The binder covered a surface of Endonuclease III where helices and loops brought a tyrosine, a threonine and a valine together among arginines, lysines and aspartates. The target is a DNA repair enzyme, here from Alphaproteobacteria, and the binder was a helical miniprotein of 64 residues. All structures and binding outcomes described here were predictions, with no experiment behind them.

Target sequence: MAKQLDYHTIREIFTRFEAAEAEPKGELDHVNAYTLVVAVALSAQATDVGVNKATKNLFPIADTPQKMLDLGEERLIEHIKTIGLYRNKAKNVMKLSRILVDDYGGEVPNSRAALESLPGVGRKTANVVLNMWWQYPAQAVDTHIYRFGNRSGVCPGKDVVAVERAIEDHIPTDFQQHAHHWMILHGRYTCKARKPLCGTCLIRDLCLFEDKNL

Starting binder: QTIIERLVEIFKEAKSVPEDLTENSIKQLWEFFVEDVEESGEPIEYNVEGFLEWYKENYGKYLQ

In silico complex, binder last:
Amino acid sequence: MAKQLDYHTIREIFTRFEAAEAEPKGELDHVNAYTLVVAVALSAQATDVGVNKATKNLFPIADTPQKMLDLGEERLIEHIKTIGLYRNKAKNVMKLSRILVDDYGGEVPNSRAALESLPGVGRKTANVVLNMWWQYPAQAVDTHIYRFGNRSGVCPGKDVVAVERAIEDHIPTDFQQHAHHWMILHGRYTCKARKPLCGTCLIRDLCLFEDKNL
Amino acid sequence: QTIIERLVEIFKEAKSVPEDLTENSIKQLWEFFVEDVEESGEPIEYNVEGFLEWYKENYGKYLQ
């Protein structure tokens, strides 16, 4: 694990992220809480681009749990069959839609426990939904955050739980709402797994990564 | 022996890694390895050697 950066340095990093983009946004297309849950569930082991392509024509006709149930599994599959694991994902979307109708009045619940009870919705998916739709400071550690956090010293940890704890404990609370998106976007487009773009990295001078690619 | 079981064994024998890495932690890291390779499009094989190369490149110096 990288050494943990001190609080002042972490604050400066997020101050720079905020100055560069005050309102970072996720890259998954959605129109409401329900389509967000579906989009994030479909994105497991898939790309946002691939999910957005599959949902482009789906969400206009099935943007509520009831509309998805009315559409049916076979028609859902025709929209998402370009995505890996699409048969299992379709079954999970139909099951979670039934649960939302039957147990939640057709509305997406705003608690982690309730979201995690939905088929195909794990802790990561639940945290993304809570953060993106309700602006809760929920942390959904993915490969981008894990890589950036460990390289930079912002939120080092041996696994997802340790990184989540480091985010909660060490990132200033006033940045917690957007930290997830700033780190994901930075990891995806700048601090890449292969040949990170350290030459253009706005926090290069503060980053502890020893093997910078300049 | 599965790839995950092999990786668990390797990590338990390495004195330079955190002793509290669990099988679940290694499974999560494997998922990140797959995600990184899929996004990069690099011809890295999904096996023990590929995972260890990825791990060393990204995290090896940070576990000492």

Each trial was made from, and compared with, the best design so far, called the reference.

## Trial 1: F32E+D36E

When F32E+D36E was introduced into the starting design, predicted binding declined sharply. In the binder's second helix, Phe32 had rested against target Asp142, Thr143, Tyr146 and Val160, while Asp36 hydrogen-bonded to target Thr143 and formed a salt bridge with Arg147. The variant could not be placed reliably. Burying a charge in place of the ring was plausibly costly, though the two substitutions were not separated.

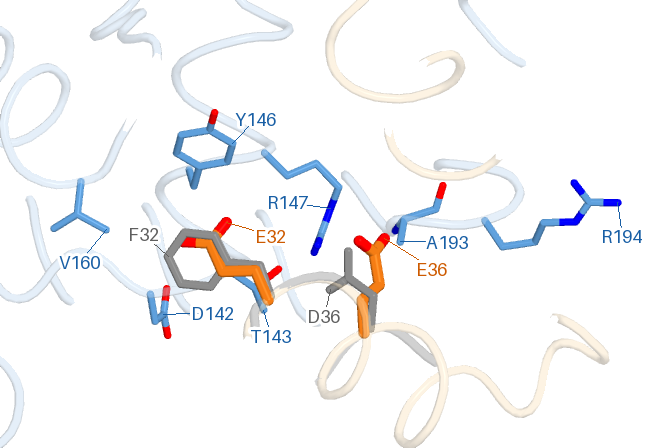
F32E+D36E overlaid on the earlier pose, with old side chains gray, new ones orange and target residues, including Thr143, Tyr146 and Arg147, blue. Here and below, any dashes link polar atoms that lie close in one sampled model; some don't hold up in repeat predictions, and the text doesn't count them.

## Trial 2: F32H

With F32H, computed binding came out much weaker than for the reference, and no dependable pose emerged. Histidine is aromatic but smaller and more polar than phenylalanine, which suggested that target Tyr146 and Val160 needed a hydrophobic partner.

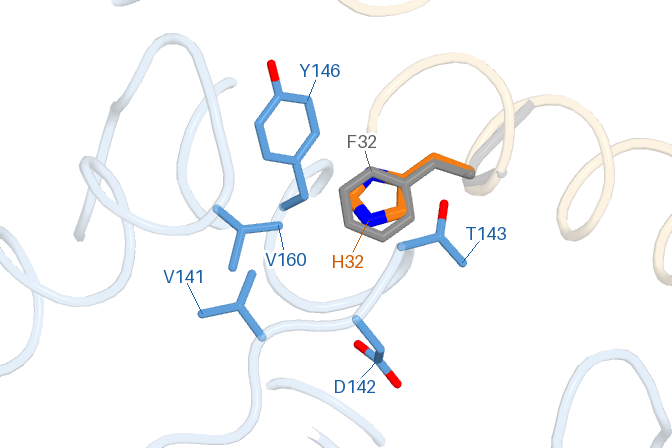
F32H overlaid on the earlier pose, beside target Asp142, Thr143, Tyr146 and Val160.

## Trial 3: N58T

The N58T variant's predicted engagement with the target intensified greatly, and it became the reference. Asn58, in the binder's third helix, had hydrogen-bonded to target Arg151. Threonine bonded to that residue through its backbone and also lay against target Arg147 and Ala193. Its compact, methyl-bearing side chain probably fitted better, outweighing the lost contacts of binder Tyr59 with target Asn150 and binder Tyr62 with target Met1.

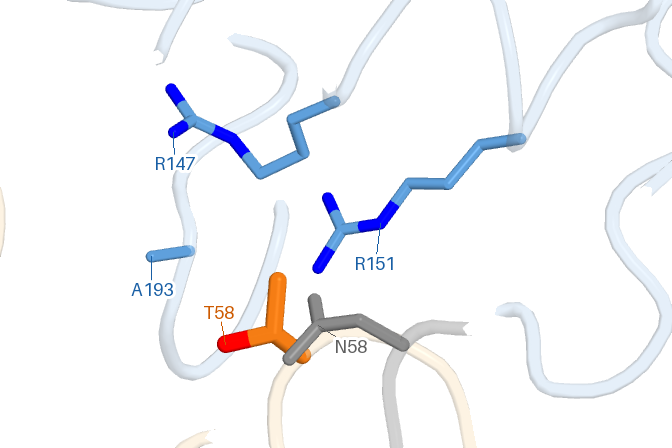
N58T with target Arg147, Arg151 and Ala193.

## Trial 4: Q28R+F32W

With Q28R+F32W engineered into the binder, the target was predicted to find it a far looser partner. In the second helix, Arg28 still touched target Val160 but lost glutamine's hydrogen bond to its backbone and the contact with Asp159. Trp32 kept phenylalanine's partners, yet binder Leu29 parted from target Tyr146, and binder Glu35 from target Lys124. The bulkier pair may have displaced the helix, despite new contacts with target Gln45 and Arg188.

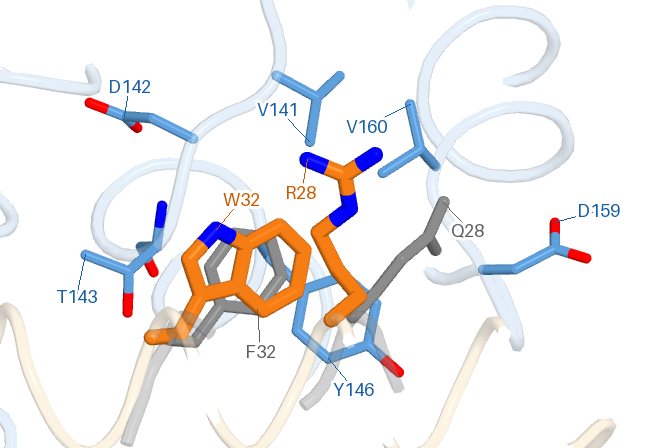
Q28R+F32W with target Thr143, Tyr146, Asp159 and Val160.

## Trial 5: E31N+D36E

With E31N+D36E, the binder was expected to bind less tightly. Binder Glu31 had only grazed target Gln45, and asparagine found no lasting partner. Glu36 preserved the bonds to target Thr143 and Arg147 but lost Ala193, while binder Glu35 stopped resting on Thr143. Side-chain length, as well as charge, may therefore have mattered at position 36.

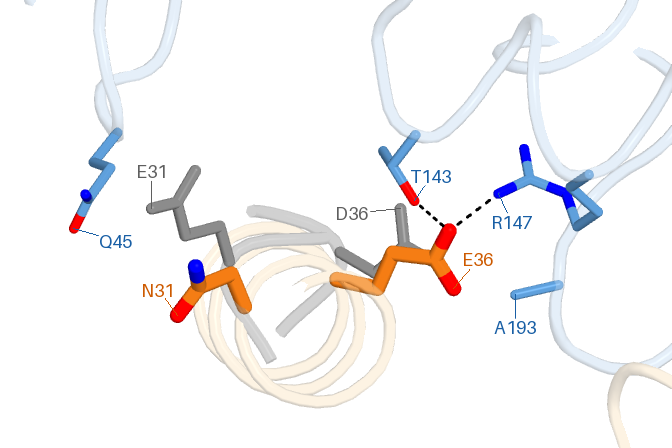
E31N+D36E with target Gln45, Thr143, Arg147 and Ala193.

## Trial 6: E35K+D36Q

When E35K+D36Q entered the reference, modelled binding declined steeply. Binder Glu35 and Asp36 had formed salt bridges with target Lys124 and Arg147, respectively, and the variant had no reliable pose. Reversing one charge and removing its neighbor probably left the helix poorly matched to this basic surface.

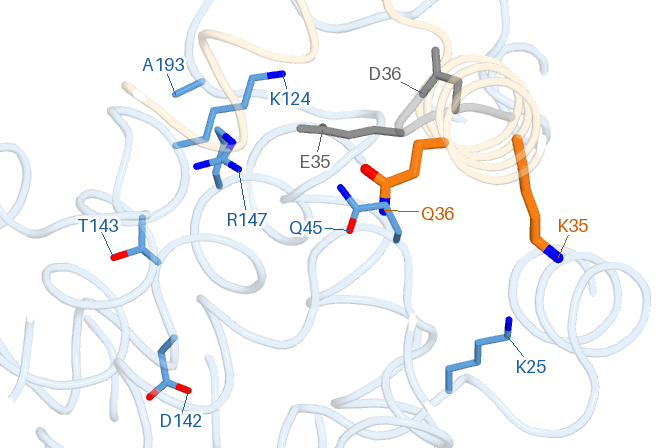
E35K+D36Q with target Lys124, Thr143 and Arg147.

## Trial 7: Q28F+T58N

With Q28F+T58N, predicted binding came out far weaker than for the reference, and the complex could not be modelled with confidence. Asn58 undid the earlier favorable substitution, and a phenyl ring at binder position 28 could not reproduce glutamine's hydrogen bond to the backbone of target Val160. Both may have contributed.

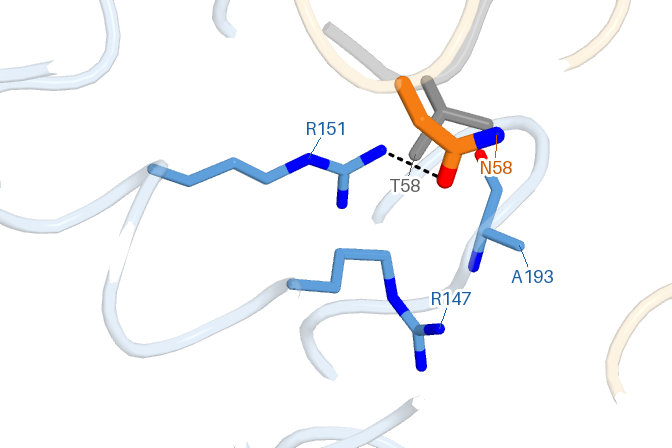
T58N with target Arg147, Arg151 and Ala193.

## Trial 8: D20Q

The D20Q variant's computed engagement remained about steady, and the reference was retained. Asp20, in a binder loop, had leaned on target Lys158, whereas glutamine only brushed it. The negative charge there appeared to contribute little.

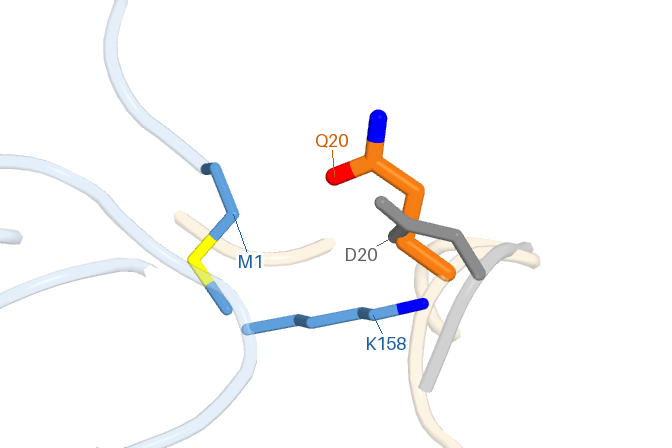
D20Q with target Met1 and Lys158.

## Trial 9: S25Q+Y62H

Once S25Q+Y62H was built in, the binder was predicted to be a tighter partner, and both substitutions were carried forward. Ser25, in the second helix, had scarcely reached target Asp159, but the longer glutamine lay against it and formed a hydrogen bond. In the binder's loops, His62 gave up tyrosine's faint contact with target Met1, and Asp20 slipped off target Lys158. Glutamine's reach offered a plausible explanation, although it was not tested alone.

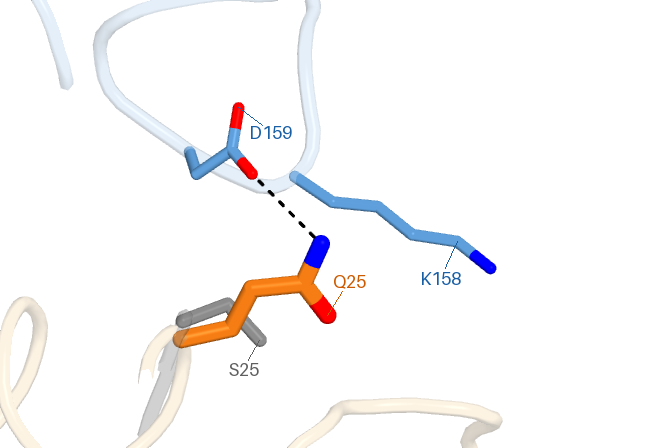
S25Q with target Lys158 and Asp159.

## Trial 10: Q28I+D36N

With Q28I+D36N, the binder was expected to bind much less tightly, and its position became uncertain. Isoleucine lacked the amide that had bonded to the backbone of target Val160, and asparagine lacked the charge that had paired with target Arg147. Either loss could have unsettled the second helix.

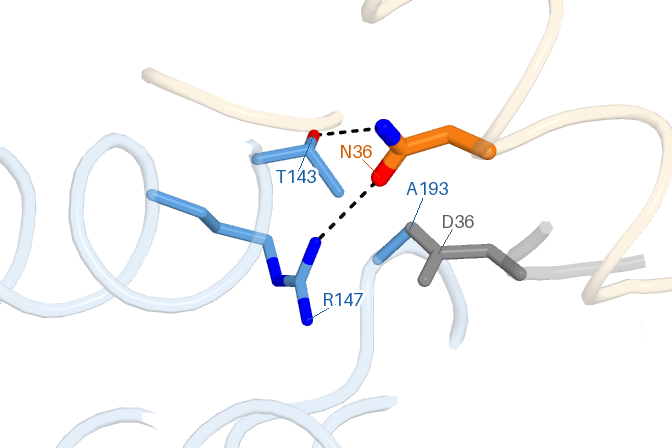
D36N with target Thr143, Arg147 and Ala193.

## Trial 11: P18W+E35Q

When P18W+E35Q was introduced, predicted binding improved, giving a new reference. Like proline, Trp18 in the binder's loop made no persistent target contact. Gln35 kept glutamate's contact with target Thr143 and the hydrogen bond to its backbone, but gave up the salt bridge to Lys124. Binder Glu19 now met target Met1, and binder Asp20 and Gln25 engaged target Lys158, while binder Glu42 lost its packing against target Arg194. Replacing proline may have let the loop settle differently, but neither substitution could be credited alone.

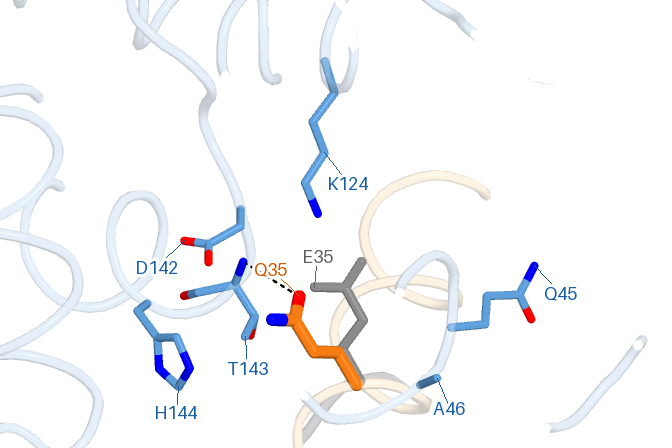
E35Q with target Lys124, Asp142 and Thr143.

## Trial 12: L21E+W54I

With L21E+W54I, modelled binding came out weaker than for the reference. Glu21 in the binder's loop lost leucine's contact with target Lys158. In the third helix, Ile54 met target Arg194, whereas tryptophan had skimmed Thr143 and Ala193. Binder Trp18 and Glu57 gained contacts, but these apparently did not offset the losses, which included hydrogen bonds from binder Asp20 and Gln35.

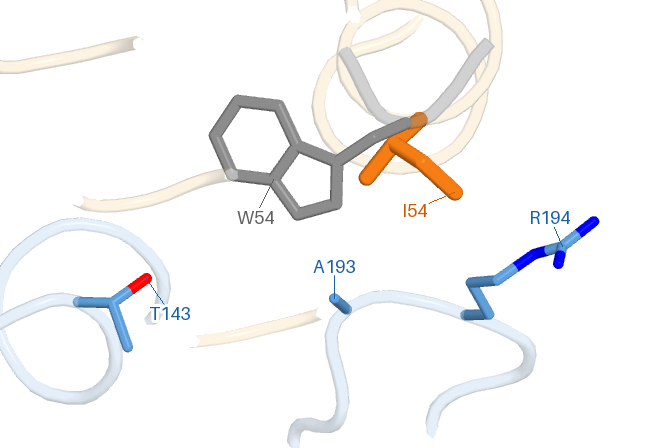
W54I with target Thr143, Ala193 and Arg194.

## Trial 13: F32E+T58N

The F32E+T58N variant's predicted engagement faded severely, leaving no trustworthy pose. The binder had lost both the ring that covered target Tyr146 and Val160 and the threonine that fitted against Arg147 and Ala193. The result agreed with the earlier single substitutions at these positions.

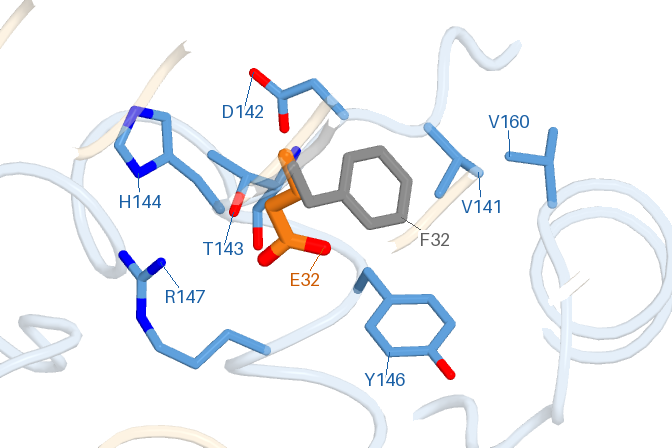
F32E overlaid on the earlier pose, beside target Asp142, Thr143, Tyr146 and Val160.

## Trial 14: Q28F

With Q28F alone engineered in, the target was predicted to find the binder a much looser partner. The ring reached target Tyr146, Lys158 and Asp159 but abandoned Val160 and the hydrogen bond to its backbone. Added nonpolar surface seemed a poor exchange for a well-placed amide.

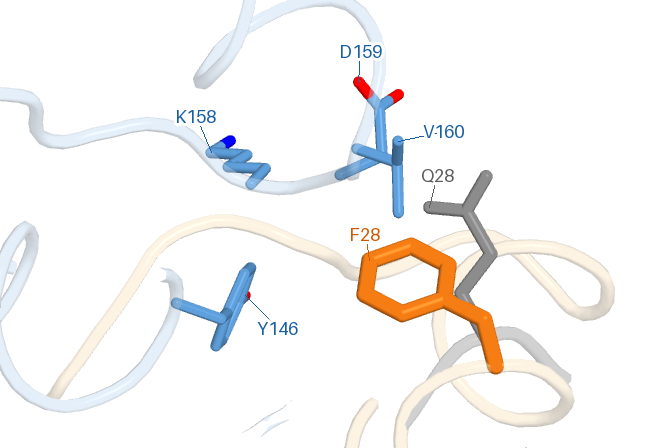
Q28F with target Tyr146, Lys158, Asp159 and Val160.

## Trial 15: Q35L+T58V

With Q35L+T58V, the binder was expected to bind less tightly. Valine, similar in shape to threonine, preserved the contacts with target Arg147, Arg151 and Ala193. Leu35 lost touch with target Thr143, including the hydrogen bond to its backbone. That pointed toward position 35, although a cost from removing the threonine hydroxyl could not be excluded.

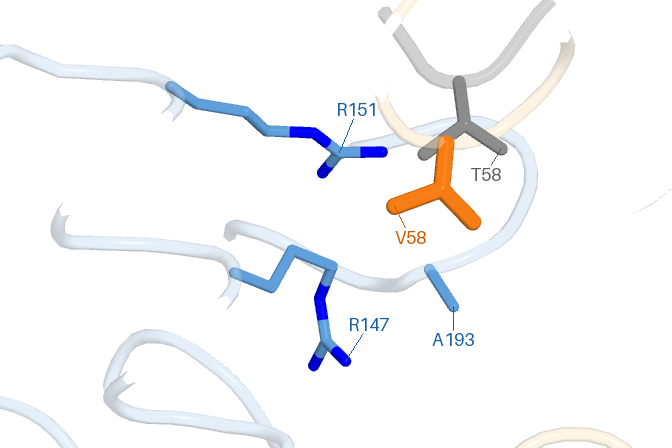
T58V with target Arg147, Arg151 and Ala193.

## Trial 16: E19I+F32S

When E19I+F32S was introduced, computed binding fell greatly, and no convincing pose remained. Binder Glu19 had rested on target Met1, while Phe32 had spanned target Asp142, Thr143, Tyr146 and Val160. Serine was probably too small and polar to cover that patch, and the share due to Ile19 stayed unknown.

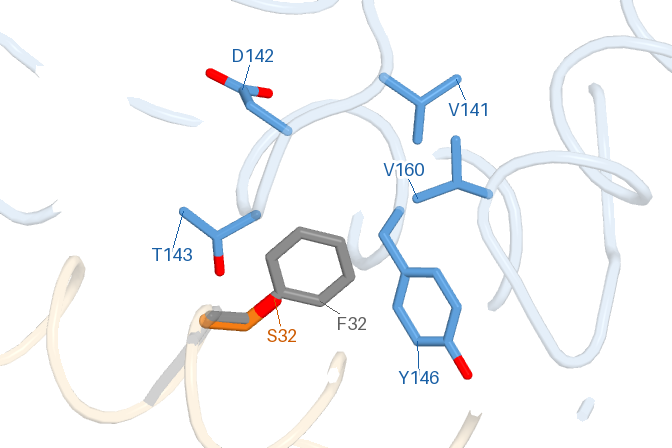
F32S overlaid on the earlier pose, beside target Thr143, Tyr146 and Val160.

## Trial 17: W54L

With W54L, predicted binding came out far weaker than for the reference. Tryptophan's light contacts with target Thr143 and Ala193 did not explain so large an effect, especially as Leu54 gained contact with target Arg194. Binder Glu19 and Asp20 lost their hold on target Met1 and Lys158, as in the variant containing Ile54, so the large ring may have supported the binder's own shape.

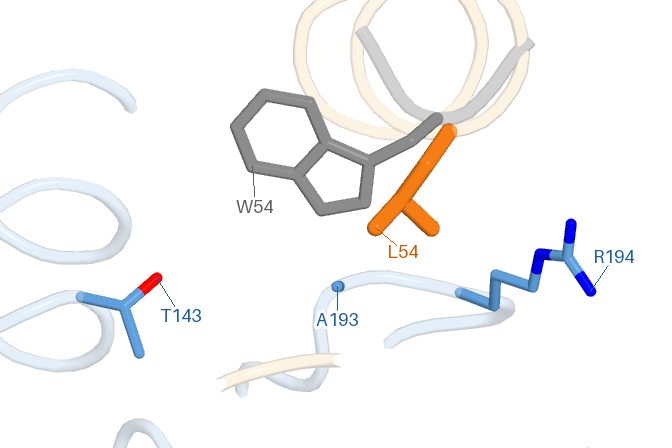
W54L with target Thr143, Ala193 and Arg194.

## Trial 18: F32I

The F32I variant's modelled engagement faded sharply. Isoleucine kept all of phenylalanine's partners, but binder Glu19, Asp20 and Gln25 lost contacts at target Met1 and Lys158 as others formed elsewhere. Hydrophobicity alone appeared insufficient, perhaps because a branched side chain could not fit like a flat ring.

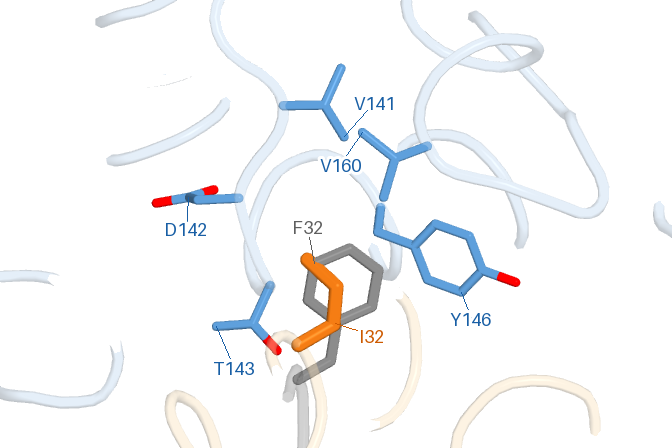
F32I with target Asp142, Thr143, Tyr146 and Val160.

## The design and its interface

The best design was the reference established in trial 11. It carried P18W+S25Q+E35Q+N58T+Y62H and was predicted to bind far better than the starting binder, with a confidently modelled interface.

Final binder: QTIIERLVEIFKEAKSVWEDLTENQIKQLWEFFVQDVEESGEPIEYNVEGFLEWYKETYGKHLQ

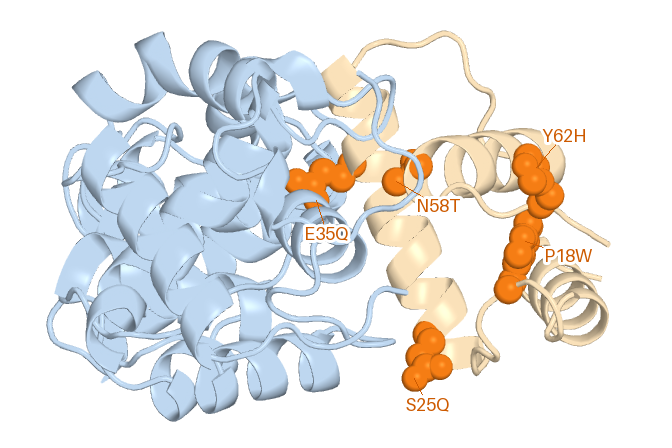
The whole final complex, with the target pale blue, the binder pale orange and side chains that differ from the start as orange spheres.

The predictions favored an interface carried by the binder's second helix, with phenylalanine at position 32 against target Tyr146 and Val160, and a short, charged aspartate at 36 against target Thr143 and Arg147. Around these, they favored hydrogen-bonding glutamines at binder positions 25, 28 and 35, reaching target Asp159 and the backbones of Val160 and Thr143, respectively. The evidence for positions 25, 35 and 36 came only from paired substitutions. In the third helix, they favored a compact threonine at 58 and tryptophan at 54, even though the latter made little direct contact.

The changes to avoid, by the same predictions, were polar, smaller or branched replacements for binder Phe32, lengthening or neutralizing Asp36, nonpolar side chains at 28 or 35, a return to asparagine at 58, and smaller aliphatic residues in place of Trp54.